# Mutating a minibinder against a 2'-5' RNA ligase family protein

The target was a 2'-5' RNA ligase family protein from a candidate division WOR-3 bacterium.

Target sequence: MSSINFSIIALPKLERELDFIQLRERYAPTLIQLDPHIRITQPWVPAELGEVMMAIEFVSQLRKKLSPLAFSAENWQAAGELIIGPITQGTTELLAIREKITGAEPLSLLKPDIDNALSLILFRVPVDQERARAVAEANRIGRTLGVVDSLILIRTLPDGTWHRVARFPFGVGRVDFYEPLIL

Starting binder: DDDDDDDFSDDVADFFKKQFKAFGYTLEDLEKALAKFEDLGFSDSSLRFFRRLIRYLFNNDDFLRR

A model of the two together, with the target as the first chain:
Amino acid sequence: MSSINFSIIALPKLERELDFIQLRERYAPTLIQLDPHIRITQPWVPAELGEVMMAIEFVSQLRKKLSPLAFSAENWQAAGELIIGPITQGTTELLAIREKITGAEPLSLLKPDIDNALSLILFRVPVDQERARAVAEANRIGRTLGVVDSLILIRTLPDGTWHRVARFPFGVGRVDFYEPLIL
Amino acid sequence: DDDDDDDFSDDVADFFKKQFKAFGYTLEDLEKALAKFEDLGFSDSSLRFFRRLIRYLFNNDDFLRR
């Protein structure tokens, strides 16, 4: 990815969060990457500022109608350089959120992810042999429960670093803004 | 469907107002900016959104608060 891009993710509260963070530190200690998360939208490169602003307003209205949402993930596996776990409970509710956001402009023009199943993404391990070992250890840790109670708008730079732009708490509360859209 | 979008999120509108100020635009300048955005090829959807935002800011005193 050679362009600045945006995405909407969930950063859930996980039962086994510390176990997975320690695993990341063991296998990818030098990589700067997001904590375990669920990709709600594909990354997209906006054609203009208005697209990001439309997405922000849409999600700000949507989140008011949402409640905290329990899920589970397990069966850790490699997907490219990522270690992921399919979501096994909570899929219907999370897919409904994805469909509402991706069905609204501007994101309604993006192709859906080829893998329509939602996954919890633990972290990236570039080296195949290390990734295989990390997958085996993740499966020894096992299933985790989690709660999604907000959505996060992320800006990702070409070097892979990321910044939180906004946090959209479910239900009551205000949107948290962390950075200007344009720096 | 448009009627359900009459309300605009106050906290989001405040954030966007701050973004426009960071670009050096005042509210009066935003109407001029729409013509410029159109010339730059902004989509009809983006232009409708900006018009809705500007209308909201003009109709509410919150834009004038500091």

Every structure and outcome here reflects how a prediction model saw the interface, and none was measured.

## Candidate 1

F15S and F49M together sent computed binding sharply down. In the parent, Phe15 of helix 1 lay against target Phe177 and Leu181, while Phe49 of helix 3 covered target Met53, Met54 and Glu57. The candidate could not be placed reliably. Removing both rings probably cost hydrophobic packing, though their shares could not be separated.

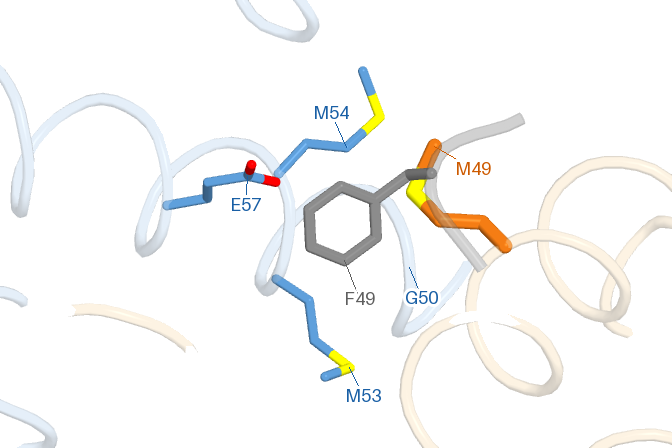
F49M beside target Met53, Met54 and Glu57, with the old side chain gray, the new one orange and target residues blue. These views use one predicted model apiece and draw its polar contacts as dashes; the description keeps to bonds found in a majority of the models.

## Candidate 2

With S9H and L53K, the design ranked far worse than the parent. Binder loop residue Ser9 had hydrogen-bonded to target Glu57, Ser60 and Gln61, whereas Leu53 in helix 3 only grazed target Met53. No dependable binding mode emerged to show whether the bulkier histidine, the new lysine charge or both were responsible.

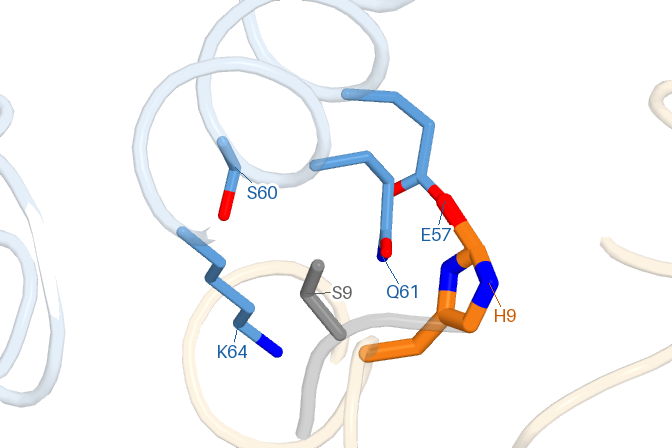
S9H with target Glu57, Ser60, Gln61 and Lys64.

## Candidate 3

F8T and Q19W were predicted to destabilize the complex severely. The parent's loop residue Phe8 rested on target Glu57, and Gln19 in helix 1 met target Pro180 and hydrogen-bonded to the Leu181 backbone. Threonine offers less packing surface and tryptophan needs more room, but the candidate's placement was too uncertain to confirm either explanation.

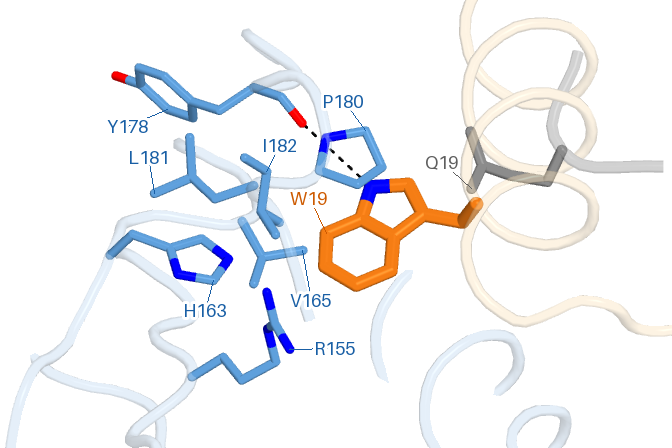
Q19W near target Tyr178, Pro180, Leu181 and Ile182.

## Candidate 4

F15Y ranked better and became the parent. Binder Tyr15 kept the ring's contacts with target Phe177 and Leu181, added Pro180, and hydrogen-bonded to the backbone of Glu179 and Leu181. Binder Gln19 also gained a bond to the backbone of target Ile182. The added hydroxyl apparently satisfied polar backbone groups beside a hydrophobic patch without sacrificing aromatic packing.

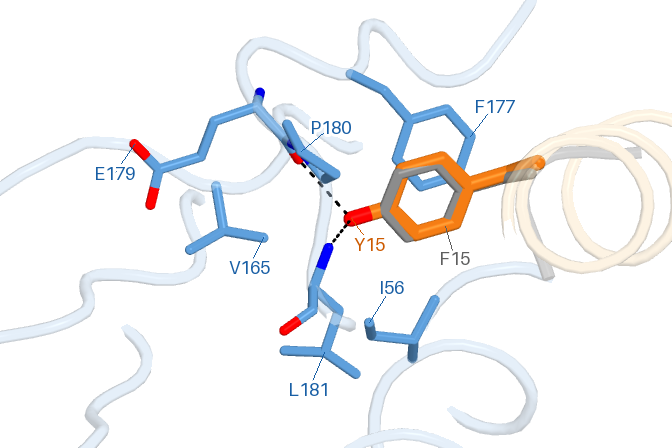
F15Y among target Phe177, Glu179, Pro180 and Leu181.

## Candidate 5

For V12I with F50V, the predicted effect was strongly negative. Binder Val12 in helix 1 had touched target Ile56 and Glu57, and Phe50 in helix 3 had covered target Gly50 and Met53. The model found no convincing arrangement. Valine may have been too short to fill the space over the glycine, or isoleucine may have crowded its neighbours.

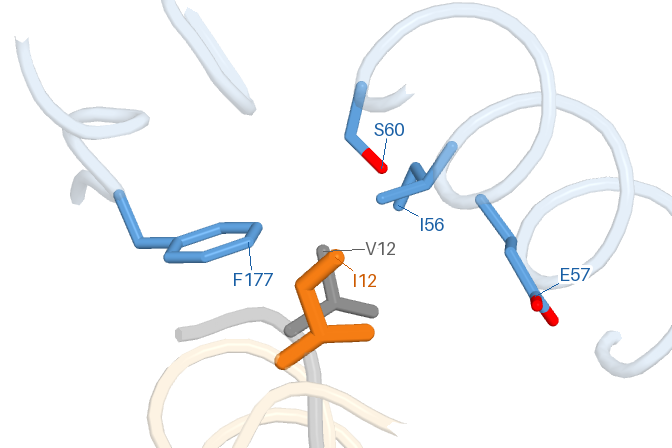
V12I with target Ile56, Glu57, Ser60 and Phe177.

## Candidate 6

S9H, this time alone, was predicted to be very harmful. The parent's Ser9 still hydrogen-bonded to target Glu57, Ser60 and Gln61, and histidine left the binder without a reliable position. Its ring probably fitted poorly where a small hydroxyl had served, which suggested that S9H could have sufficed to spoil candidate 2.

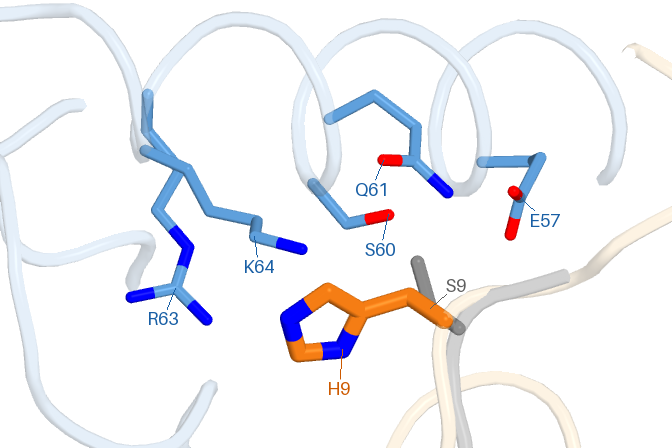
S9H beside target Glu57, Ser60, Gln61, Arg63 and Lys64.

## Candidate 7

After F8H and Q19E, computed binding went down steeply. In the parent, Phe8 leaned on target Glu57 and Gln19 bonded to the backbone of target Leu181 and Ile182. Histidine is more polar than phenylalanine, and glutamate lacks glutamine's hydrogen-bond donor. Either might have mattered, but there was no trustworthy complex to inspect.

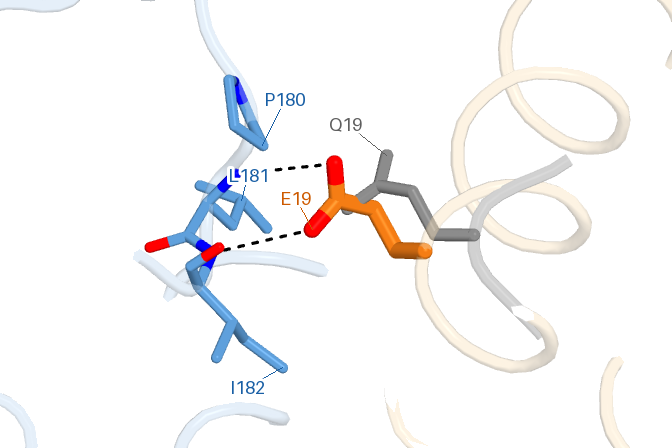
Q19E next to target Pro180, Leu181 and Ile182.

## Candidate 8

D11N and Q19N, both in helix 1, ranked far worse. Binder Asp11 had formed a salt bridge with target Arg63; neutral Asn11 lost it but kept the hydrogen bond to the target's Val175 backbone. Binder Asn19 still bonded to the backbone of target Leu181, though not Ile182. The binder also shifted, and its Phe42 left target Glu48. The missing charge plausibly contributed.

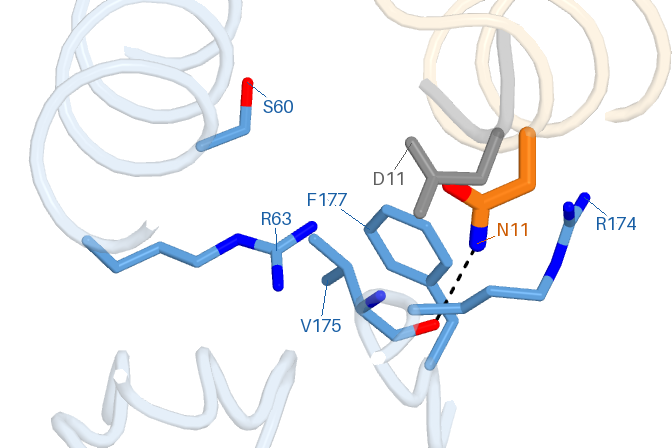
D11N with target Arg63, Arg174, Val175 and Phe177.

## Candidate 9

The predicted effect of D11I with F42Y was negative. Binder Ile11 lay against target Arg174 and Phe177, giving up the Arg63 salt bridge and Val175 backbone bond. In the binder's loop, Tyr42 traded contact with target Glu48 for a hydrogen bond to Glu51 and broader packing that included Met54 and Leu109. The binder shifted, and its Phe8 and Ser9 lost target Glu57. The new packing apparently did not repay these losses.

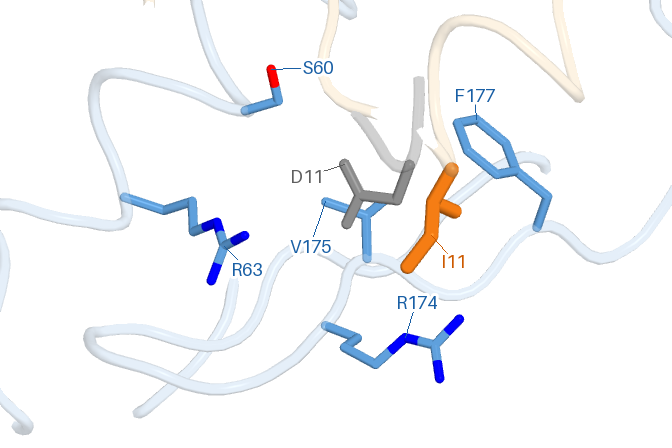
D11I near target Arg63, Arg174, Val175 and Phe177.

## Candidate 10

F8W and F16Y were predicted to destabilize the complex greatly. The parent's Phe8 contacted target Glu57, and Phe16 in helix 1 sat against target Met53 and Leu181. With the candidate's placement unresolved, the cause stayed open: tryptophan may have been too large, or this tyrosine, unlike Tyr15, may have found no partner for its hydroxyl.

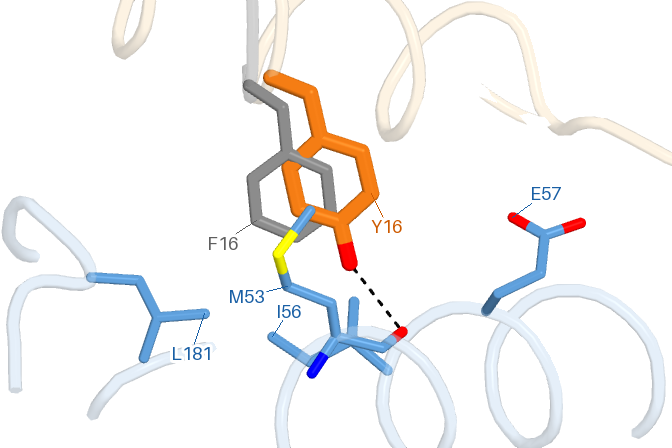
F16Y among target Met53, Ile56, Glu57 and Leu181.

## Candidate 11

Y15T with L53F ranked far worse than the parent. Binder Thr15 reached only target Phe177, losing tyrosine's packing against Pro180 and Leu181 and its backbone hydrogen bonds. Binder Phe53 made no lasting target contact, and Ser9 lost its bonds to target Glu57 and Ser60. Removing the tyrosine seemed the likelier cause, although it was not tested alone.

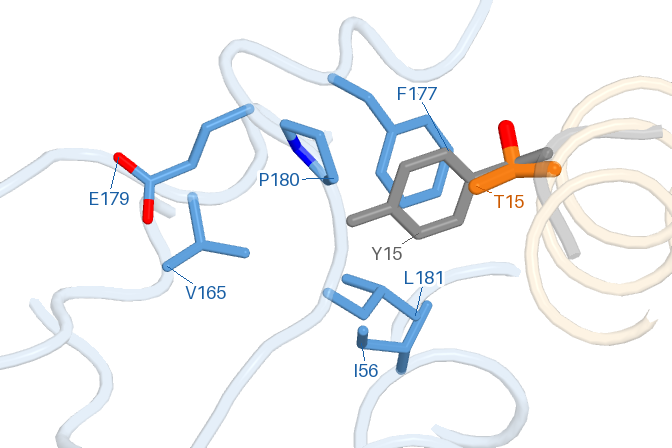
Y15T with target Phe177, Glu179, Pro180 and Leu181.

## Candidate 12

The loop mutations D7T and S9L were predicted to be very harmful. Binder Asp7 had only brushed target Glu57 and Gln61, while Ser9 had hydrogen-bonded to both and to Ser60. No credible complex emerged. Leucine's nonpolar side chain probably suited this polar surface poorly, though D7T may have contributed.

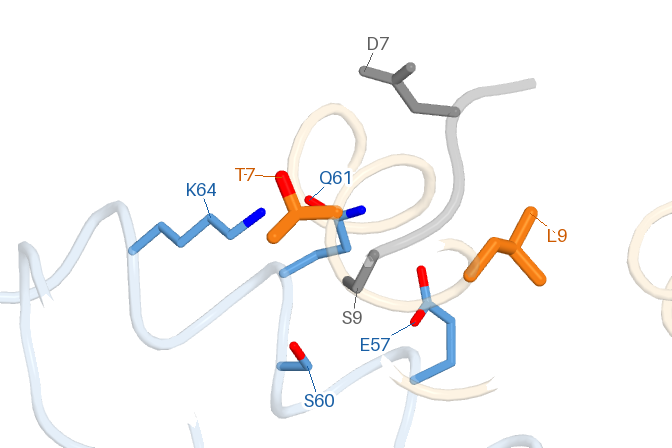
S9L and D7T laid onto the parent's pose, beside target Glu57, Ser60, Gln61 and Lys64.

## Candidate 13

With D11E and Q19T, computed binding went up, and both were carried forward. Binder Glu11 kept the salt bridge to target Arg63 and the Val175 backbone bond, and added a bridge to Arg174, presumably through its longer reach. Binder Thr19 exchanged glutamine's backbone bonds for packing against target Leu49 and Leu181. Meanwhile, binder Ser9 left its earlier partners for target Lys64. Neither mutation could be credited alone.

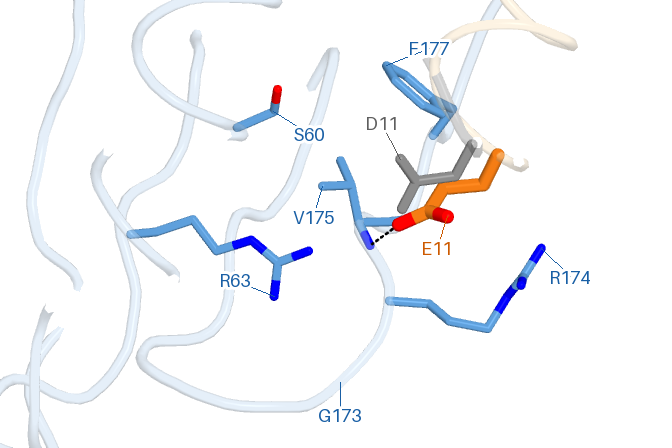
D11E among target Arg63, Arg174, Val175 and Phe177.

## Candidate 14

S9D and S46T were predicted to stabilize the complex, and this candidate became the parent. Where binder Ser9 had hydrogen-bonded to target Lys64, Asp9 formed salt bridges with Arg63 and Lys64. In helix 3, Thr46 kept serine's hydrogen bond to target Glu48 and added packing against Glu48 and Gly50, while binder Ser45 lost contact with target Met54. Both the complementary charge and the extra methyl group may have helped.

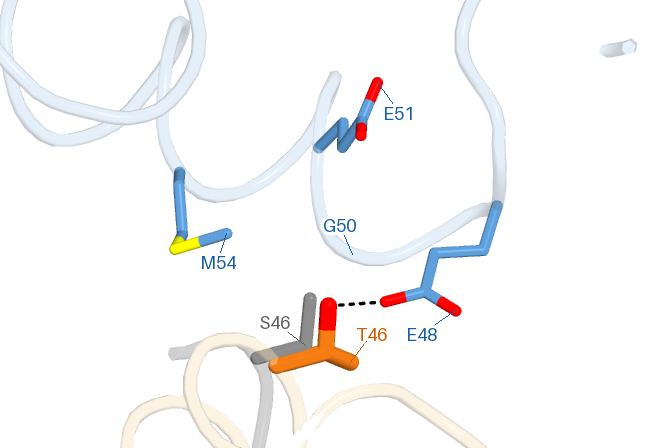
S46T beside target Glu48, Gly50, Glu51 and Met54.

## Candidate 15

E11D and L57A sent computed binding far down, so the parent was retained. Binder Asp11 kept the bond to the target's Val175 backbone but bridged neither Arg63 nor Arg174. Binder Asp9 also lost target Arg63, and Val12 lost target Val175 and Phe177. The shorter acid probably reached less well. Binder position 57 in helix 3 had no persistent target contact before or after, but alanine might have weakened the binder's own core.

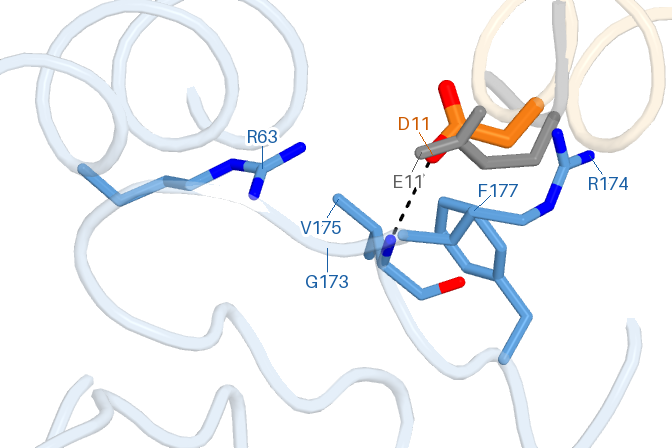
E11D with target Arg63, Arg174, Val175 and Phe177.

## The final design and what the predictions favor

Candidate 14 was the best overall. It carried S9D, D11E, F15Y, Q19T and S46T, ranked far better than the start, and had a confidently predicted interface.

Final binder: DDDDDDDFDDEVADYFKKTFKAFGYTLEDLEKALAKFEDLGFSDSTLRFFRRLIRYLFNNDDFLRR

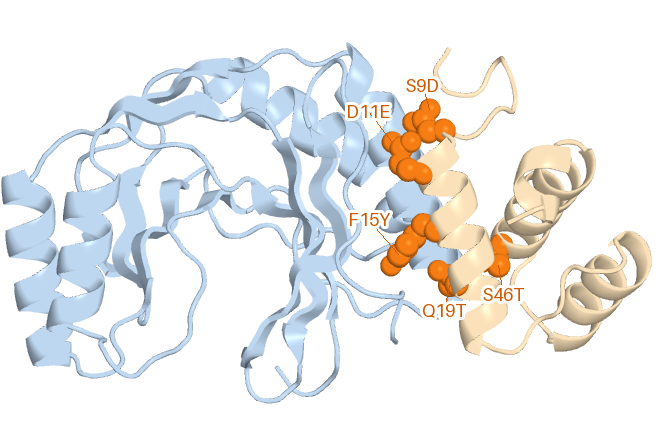
The final complex, with the target pale blue, the binder pale orange and side chains that differ from the start as orange spheres.

The predictions favor tyrosine at binder position 15, the only gain traced to a single mutation. Its ring covers target Phe177, Pro180 and Leu181, and its hydroxyl can reach the nearby backbone. They also favor acids facing target Arg63, Lys64 and Arg174: aspartate at binder position 9 and the longer glutamate at 11. Threonine appears to suit positions 19 and 46, although all these acids and threonines arrived in paired mutations.

The best-ranked binder keeps Phe16, Phe49 and Phe50 around target Met53, Val12 against target Val175 and Phe177, and Phe8 against target Glu57. Its Ser43, Ser45 and Arg52 supply polar partners for target Glu48, Glu105 and Glu57, respectively.

The predictions disfavor histidine at binder position 9. On the weaker evidence of paired mutations, they also argue against leucine there, a neutral or shortened side chain at 11, and replacing the aromatic rings at 15, 49 and 50 with smaller side chains.